# Mutations in a minibinder directed at RimM

The target is ribosome maturation factor RimM from Borreliella afzelii.

Target sequence: MFIKGVILSSYGVNGYARIKSISNNFCDFINLKNNKVLLKKSNGFAIEVKVIDVNIKSNSLFLKFEGIDAPESVKPLIGFELWVDDSLASSLKEGEYYLGKLIGYTIVNDNRKLGEVVAFFEYLNNVFLEVKVGIKFFFIPFLSIYIGNIDAREKTIELKVLDLLR

Starting binder sequence: QEVVSLTDESEEKLDVVHLIVLLMQRMRRRKGRRADDEEEELISRLSKFLSSEEIEELIKEVRKRMKRRDDQ

Predicted complex (target, then binder):
């Protein structure tokens, strides 16, 4: 989970909350609609709530949470941090990746570095990663049978089937 | 920014993807007349699933990428 915003104030009469975006990007919040988020206070108190509306007006961001329907219910939440699951980062759904960002990732197996992604190409709705291993180049289909864990923080891609590198 | 999904595929599609990978591997390691025979066999197997135009486009793209890598 990561911090995405902070509740700044109550807005309107129906329980909308004005949100500070940590990244200063408001459009990144649109994918939160119909998803659960964590509202967290510095003392460790936290509640899980569902976002039911995201509204961007002029230069302000507003969220509506299920069950928080009045200003009186929003006011105690002012200053709470809005935390989201890593799967909600950058509008990507679970199992989705920005293809161009995978270039430069390290191919690993059993914690051993095998090579590096240098390019990709698409053919008949299949994506293939081109990887450099020493002086040789190989293609790896972007499918779960061949590819395991992808770690954006460490920039690694687990390869399940080593026979592709022969 | 192109977004892609890491998903499972049907067994039939996986067979086609596997044949594509084998063909690309043989094209990269191709040396001599034995390699040509193996390549022709893989193309024949692929022709049950892909048109000759689709196979030609694959071969063209792989050759283009091999040339770029040799030039580095």
């Amino acid at each position: 989970m990561f911090i995405k915003g902070v509740i700044l104030s109550s807005y309107g009469v129906n329980g909308y909350a004005r949100i500070k975006s940590i990244s200063n990007n408001f459009c990144d919040f649109i994918n939160l609609k119909n998803n659960k988020v964590l509202l967290k206070k510095s003392n460790g108190f936290a509640i899980e709530v569902k976002v039911i509306d995201v509204n961007i007006k002029s230069n302000s961001l507003f969220l509506k949470f299920e069950g928080i329907d009045a200003p009186e219910s929003v006011k105690p939440l002012i200053g709470f941090e809005l935390w989201v699951d890593d799967s909600l980062a950058s509008s990507l759904k679970e199992g989705e990746y920005y293809l161009g960002k995978l270039i430069g990732y390290t191919i690993v197996n059993d914690n051993r570095k095998l090579g590096e992604v240098v390019a990709f190409f698409e053919y008949l709705n299949n994506v293939f990663l081109e990887v450099k291993v020493g002086i040789k180049f190989f293609f790896i289909p972007f499918l779960s049978i061949y590819i395991g864990n992808i770690d954006a923080r460490e920039k690694t891609i687990e390869l399940k089937v080593l026979d592709l590198l022969r | 920014q192109e977004v892609v999904s890491l998903t499972d595929e049907s067994e039939e599609k996986l067979d086609v993807v596997h044949l594509i990978v084998l063909l690309m591997q043989r094209m990269r390691r191709r040396k001599g007349r034995r390699a040509d025979d193996e390549e022709e066999e893989l193309i024949s197997r692929l022709s049950k699933f892909l048109s000759s135009e689709e196979i030609e486009e694959l071969i063209k793209e792989v050759r283009k990428r091999m040339k770029r890598r040799d030039d580095q």

All structures and outcomes here are computed, with no laboratory measurement behind them.

## L58A

Binder L58, in helix 3, rests against target F121 and Y123. With L58A in place, the binder is predicted to bind far worse than the starting design, which remains the baseline. The mutant has no reliable placement, plausibly because alanine is too short to reach these rings.

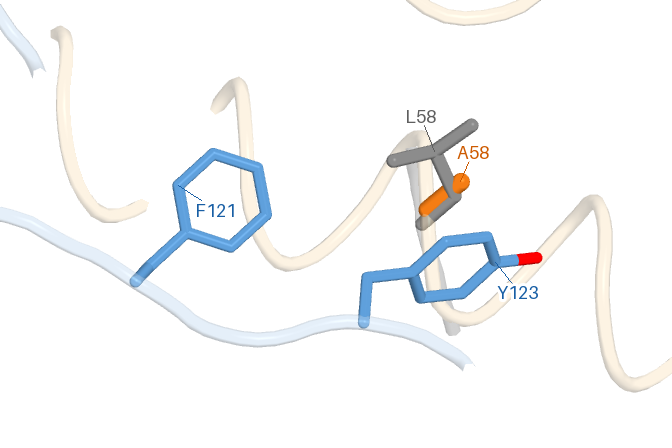
L58A beside target F121 and Y123, with the old side chain gray, the new one orange and target residues blue. The close-ups each come from a single predicted structure, whose polar contacts are dashed; the text goes by what most predictions agree on, which may be fewer bonds.

## L58Y

The same leucine, spanning target F121 and Y123, becomes tyrosine. The binder is expected to hold on more loosely than the baseline. Tyrosine meets target L124 and F128 and hydrogen-bonds to N126 and the Y123 backbone, but gives up F121. Binder I20, M24 and L50 also lose aromatic contacts, suggesting that the larger ring disrupts its neighbors.

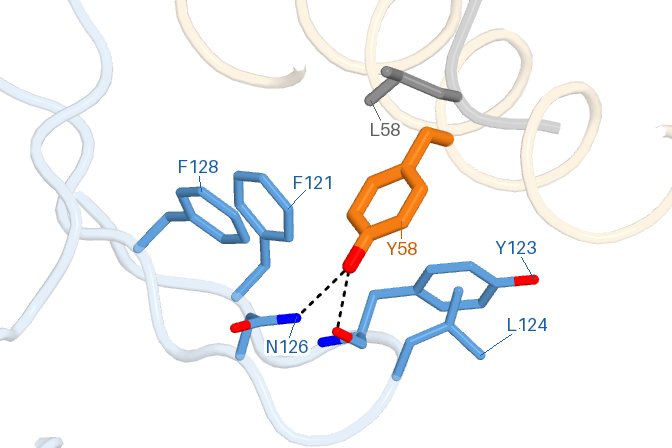
L58Y with target F121, Y123, L124, N126 and F128.

## Q25N

Binder Q25, in helix 1, hydrogen-bonds to the backbone of target L164. Upon Q25N, the complex is predicted to form more readily, and this mutant becomes the baseline. Asparagine keeps that bond, adds another to the target F139 backbone and lies against F138 and F139. The shorter amide probably suits a close approach, and binder V21 now reaches F139 too.

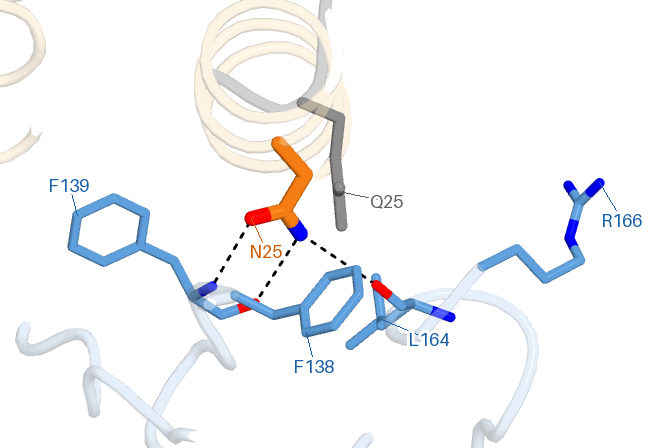
Q25N with target F138, F139, L164 and R166.

## K13P

Binder K13, in helix 1, only grazes target N125 and N126. Predicted engagement with K13P is comparable to the baseline, which is retained. Proline makes no lasting contact. Nearby binder residues gain hydrogen bonds while E9 and V17 leave target L143, changes that may offset each other.

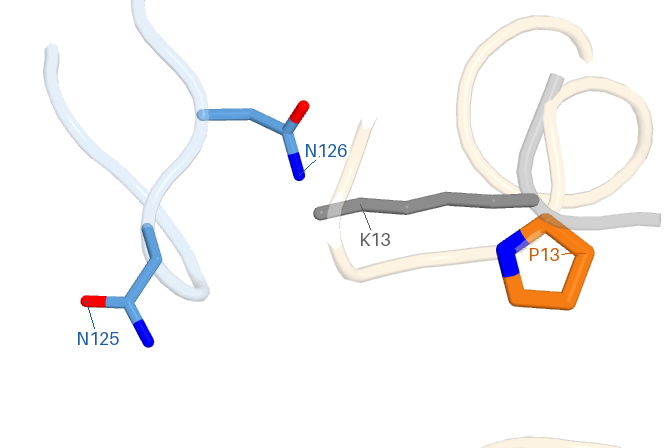
K13P near target N125 and N126.

## M24F

Binder M24, in helix 1, lies among target F121, F128 and F139. Taken on its own, M24F appears strongly to disfavor predicted binding and is dropped. No dependable complex emerges. Flexible methionine can presumably thread between these rings where rigid phenylalanine cannot.

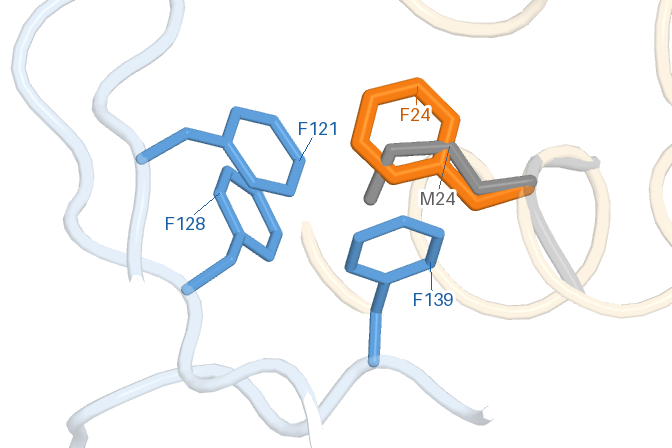
M24F among target F121, F128 and F139.

## L14V and L50F

Binder L14, in helix 1, touches target I145, and binder L50, in a loop, touches target L124. The mutant is modelled as equivalent to the baseline and is not adopted. Both new residues keep the same partners, suggesting some latitude in hydrophobic size here.

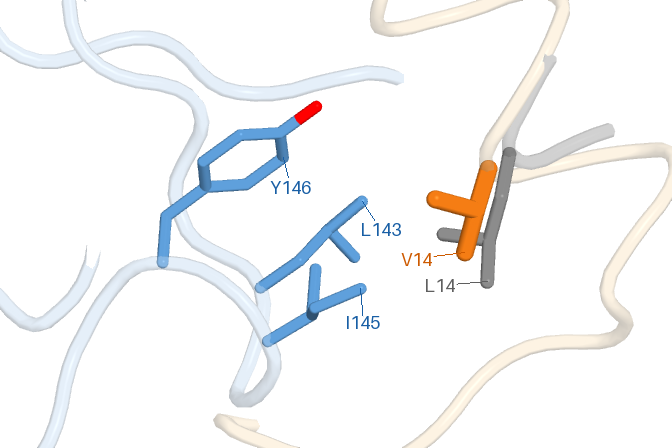
L14V with target L143, I145 and Y146.

## L50F and L58M

Binder L50 adjoins target L124, while binder L58 bridges target F121 and Y123. With both mutations in place, the binder is predicted to bind far worse, so the baseline stands. F50 keeps its partner, but M58 contacts only Y123, and binder I20, E54 and E61 lose contacts. L58M is the likelier cause, since L50F was tolerated alongside L14V.

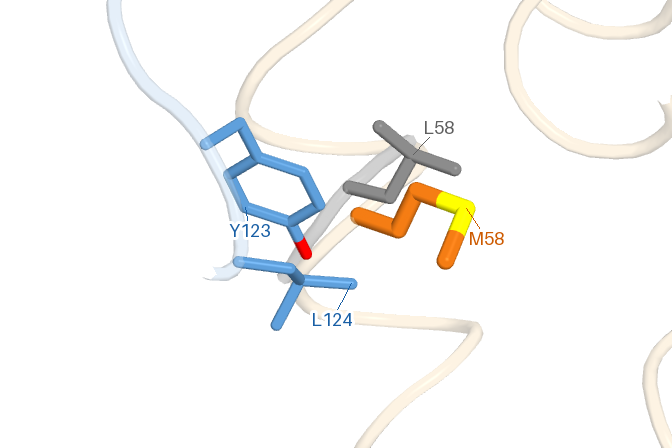
L58M with target Y123 and L124, the earlier binder overlaid on the new pose.

## V17A and R68N

Binder V17, in helix 1, meets target F128, P141 and L143; binder R68, in helix 3, has no consistent partner. The mutant is expected to grip more loosely and is set aside. N68 remains unengaged, A17 merely brushes the hydrophobic patch, and binder T7 loses its backbone bond to target S144. Reduced bulk at position 17 is a plausible, though not isolated, cause.

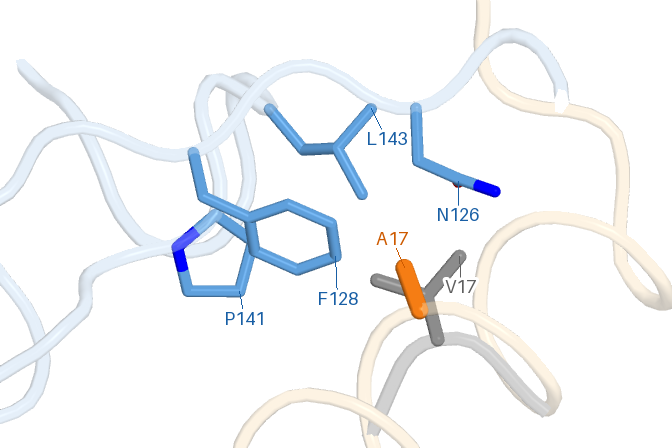
V17A with target N126, F128, P141 and L143.

## E57I and R65I

In binder helix 3, E57 skims target Y123. Binder R65 lies against target F121 and F139, hydrogen-bonds to the F120 backbone and forms a salt bridge with E130. Upon these mutations, the complex is predicted to form more readily, and both enter the baseline. I57 still only skims Y123, while I65 keeps just the aromatic contacts. Nonpolar side chains may suit this surface by avoiding the cost of stripping water from charges, but neither mutation can be credited alone.

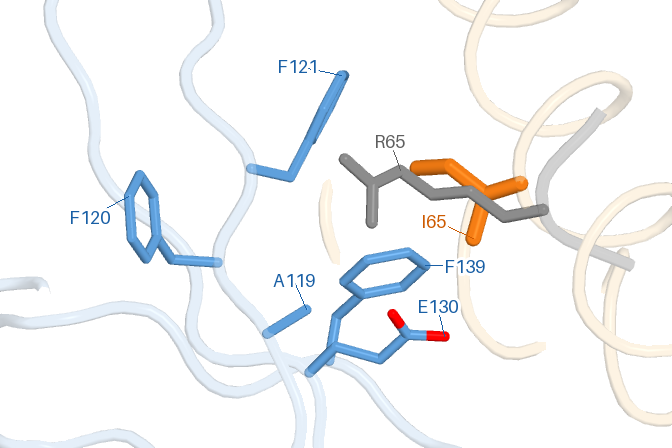
R65I with target A119, F120, F121, E130 and F139.

## R28K and E61F

Binder R28, in helix 1, pairs with target E130 and lies across F137 and F139; binder E61, in helix 3, touches target F121. Predicted engagement is greatly reduced, and the baseline is kept. Both replacements retain their partners, so their own contacts do not explain the drop. Binder L58 does lose F121, perhaps crowded by the new ring.

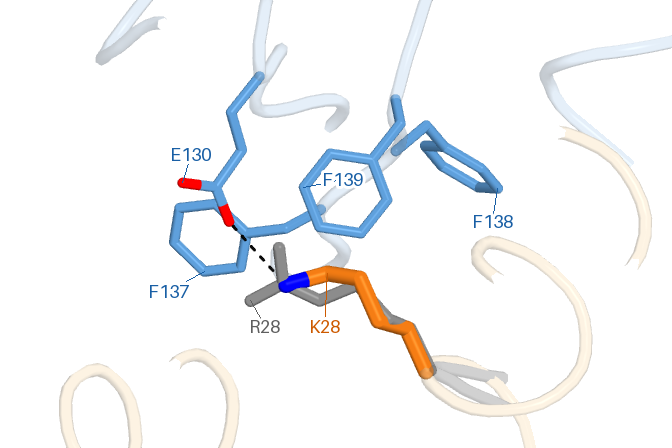
R28K with target E130, F137, F138 and F139, the earlier binder overlaid on the new pose.

## L58I

Binder L58, against target F121 and Y123, is exchanged for its isomer. By itself, L58I appears to disfavor predicted binding and is not kept. Isoleucine touches Y123 but misses F121, as tyrosine and methionine did, and binder I20 again loses Y123. Leucine's shape therefore seems to matter beyond its hydrophobicity.

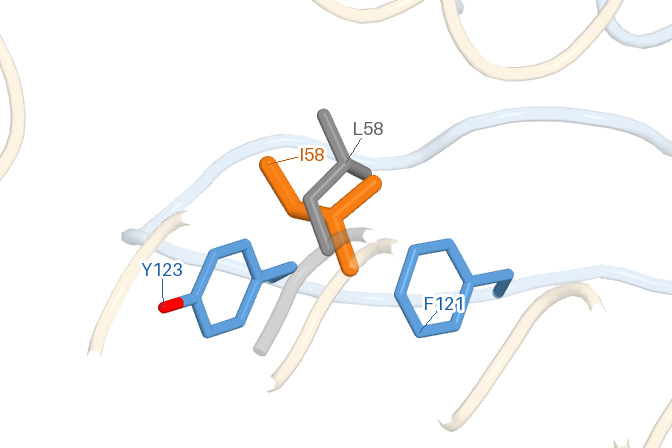
L58I beside target F121 and Y123.

## E2H

Binder E2 makes a backbone hydrogen bond with target L99 and sits near the like-charged target E122. The E2H mutant is modelled as an equivalent binder, leaving the baseline unchanged. Histidine keeps the backbone bond, leans on L99 and hydrogen-bonds to E122. The original repulsion may cost little at a chain end.

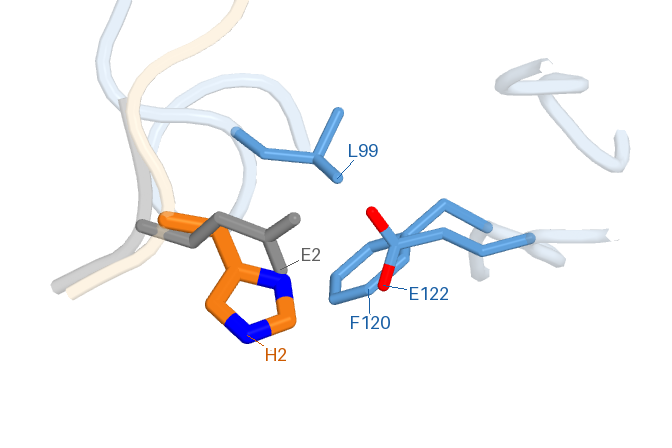
E2H with target L99, F120 and E122.

## Q1S

Binder Q1 lightly touches target Y98. With Q1S in place, the binder is predicted to bind about the same, and glutamine stays. Serine settles against Y98. Elsewhere, binder R68 gains a salt bridge to target E130 and binder N25 loses its bond to target L164, possibly a balanced exchange.

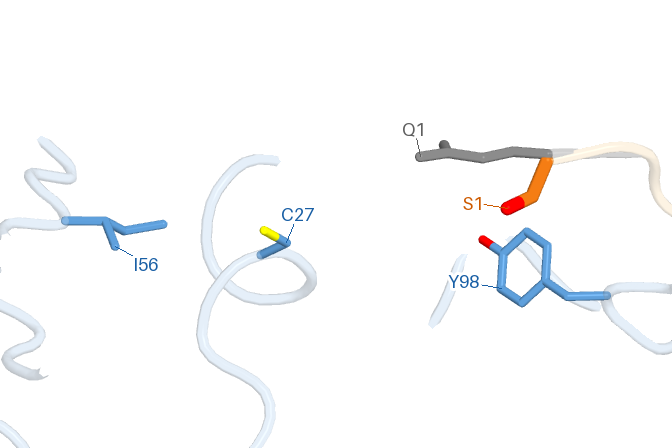
Q1S with target C27, I56 and Y98.

## E2H and R29Q

Binder E2 bonds to the target L99 backbone, and binder R29, in helix 1, touches target R166 and bonds to its backbone. The mutant is expected to hold on about as tightly as the baseline and is not adopted. H2 again bonds to target L99 and E122, while Q29 switches to target F138 and the F137 backbone. As E2H alone was neutral, this switch seems an even trade.

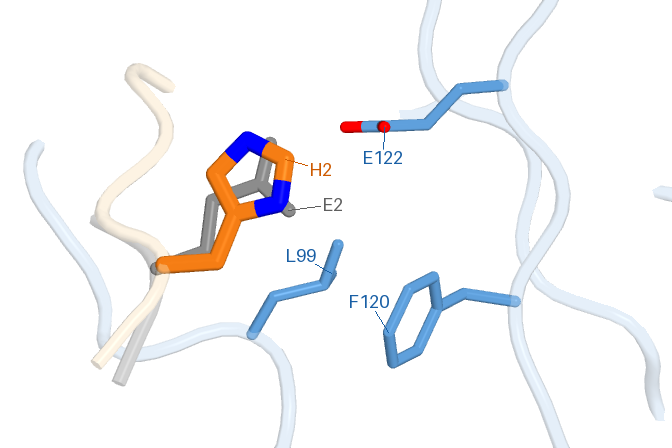
E2H with target L99, F120 and E122.

## T7S, I20M, R28M and R29Q

Binder T7 makes a backbone bond with target S144. In helix 1, binder I20 touches target Y123 and F128, R28 engages target E130, F137 and F139, and R29 meets target R166. Upon these mutations, the complex is predicted to form more readily, and all four join the baseline.

S7 keeps the backbone bond, and M20 retains F128 while binder I57 settles against Y123. M28 keeps both rings without the salt bridge, and Q29 again turns to F137 and F138. Removing charge beside aromatic residues may help, although the individual contributions are unresolved.

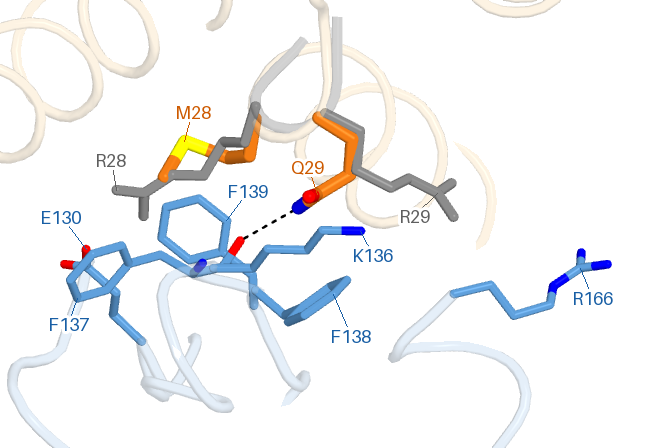
R28M and R29Q with target E130, K136, F137, F138, F139 and R166.

## V4S, L14E, M24R and I65L

Binder V4, in a strand, pairs with the target Y97 backbone and touches L99 and F142. Binder L14 meets target I145, while binder M24 and I65 share target F121 and F139, with M24 also reaching F128. Predicted engagement falls sharply, and the baseline stands. The mutant finds no convincing position. Polar or charged groups at three hydrophobic contacts are a likely reason, though no single mutation can be blamed.

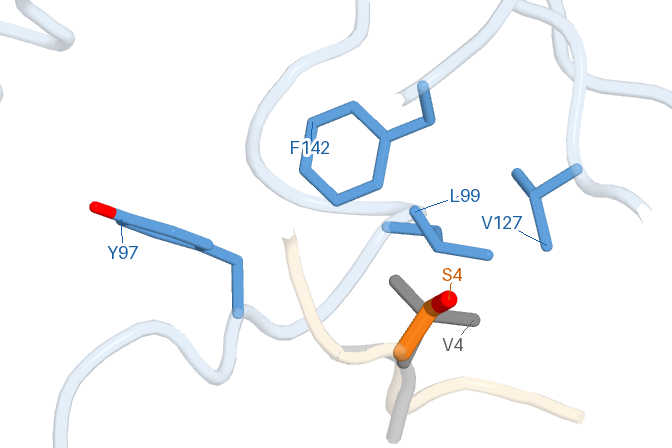
V4S with target Y97, L99, V127 and F142.

## V17T, M28Q, L50M and I65L

Binder V17 touches target F128, P141 and L143, and binder L50 touches target L124. Binder M28 lies on target F137 and F139, and binder I65 on target F121 and F139. Taken together, the mutations appear to disfavor predicted binding and are discarded. T17 hydrogen-bonds to target N126 but loses L143, and M50 makes only glancing contact. Q28 and L65 keep their partners. Thinner hydrophobic packing may be responsible.

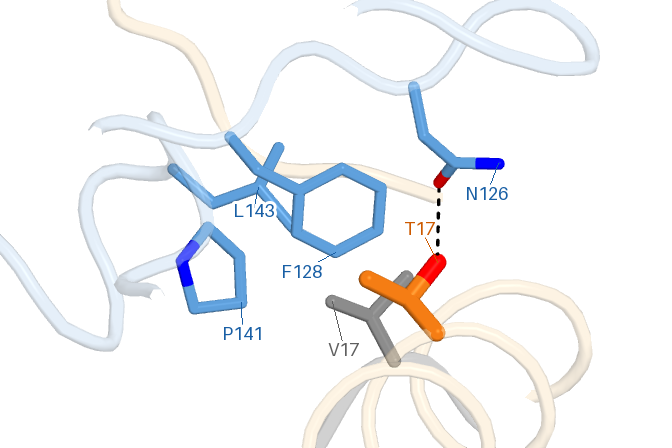
V17T with target N126, F128, P141 and L143.

## The resulting design

The best design carries T7S, I20M, Q25N, R28M, R29Q, E57I and R65I. It is predicted to bind far better than the start, with a confidently modelled interface.

Final binder sequence: QEVVSLSDESEEKLDVVHLMVLLMNRMMQRKGRRADDEEEELISRLSKFLSSEEIEILIKEVRKIMKRRDDQ

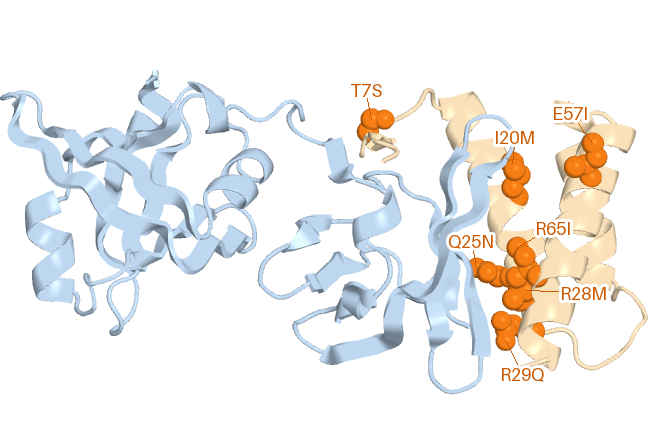
The whole complex, with the target pale blue, the binder pale orange and side chains that differ from the start as orange spheres.

## What the target asks of a binder

The predictions favor nonpolar cover over target F121, Y123, F128, F137 and F139, with closely fitted shapes at its center: leucine at binder position 58 and methionine at 24. Valine at 17 extends this cover to target P141 and L143, and asparagine at 25 bonds to the target backbone at F139 and L164. Methionine at 20 and 28 and isoleucine at 57 and 65 are favored in combination, and the salt bridges from 28 and 65 to target E130 appear dispensable.

The binder's N-terminal segment supplies backbone bonds to target G95, Y97, L99 and S144, with V3, V4 and L6 adding hydrophobic contact. Binder positions 1, 2 and 13 tolerate the changes tried, as do 14 and 50 with a hydrophobic pair.

The predictions argue against replacing L58, placing a rigid ring at 24 and pairing R28K with E61F. Less directly, they disfavor shrinking V17 or introducing polar groups at the hydrophobic contacts. Added hydrogen bonds do not appear to compensate for disrupted aromatic packing.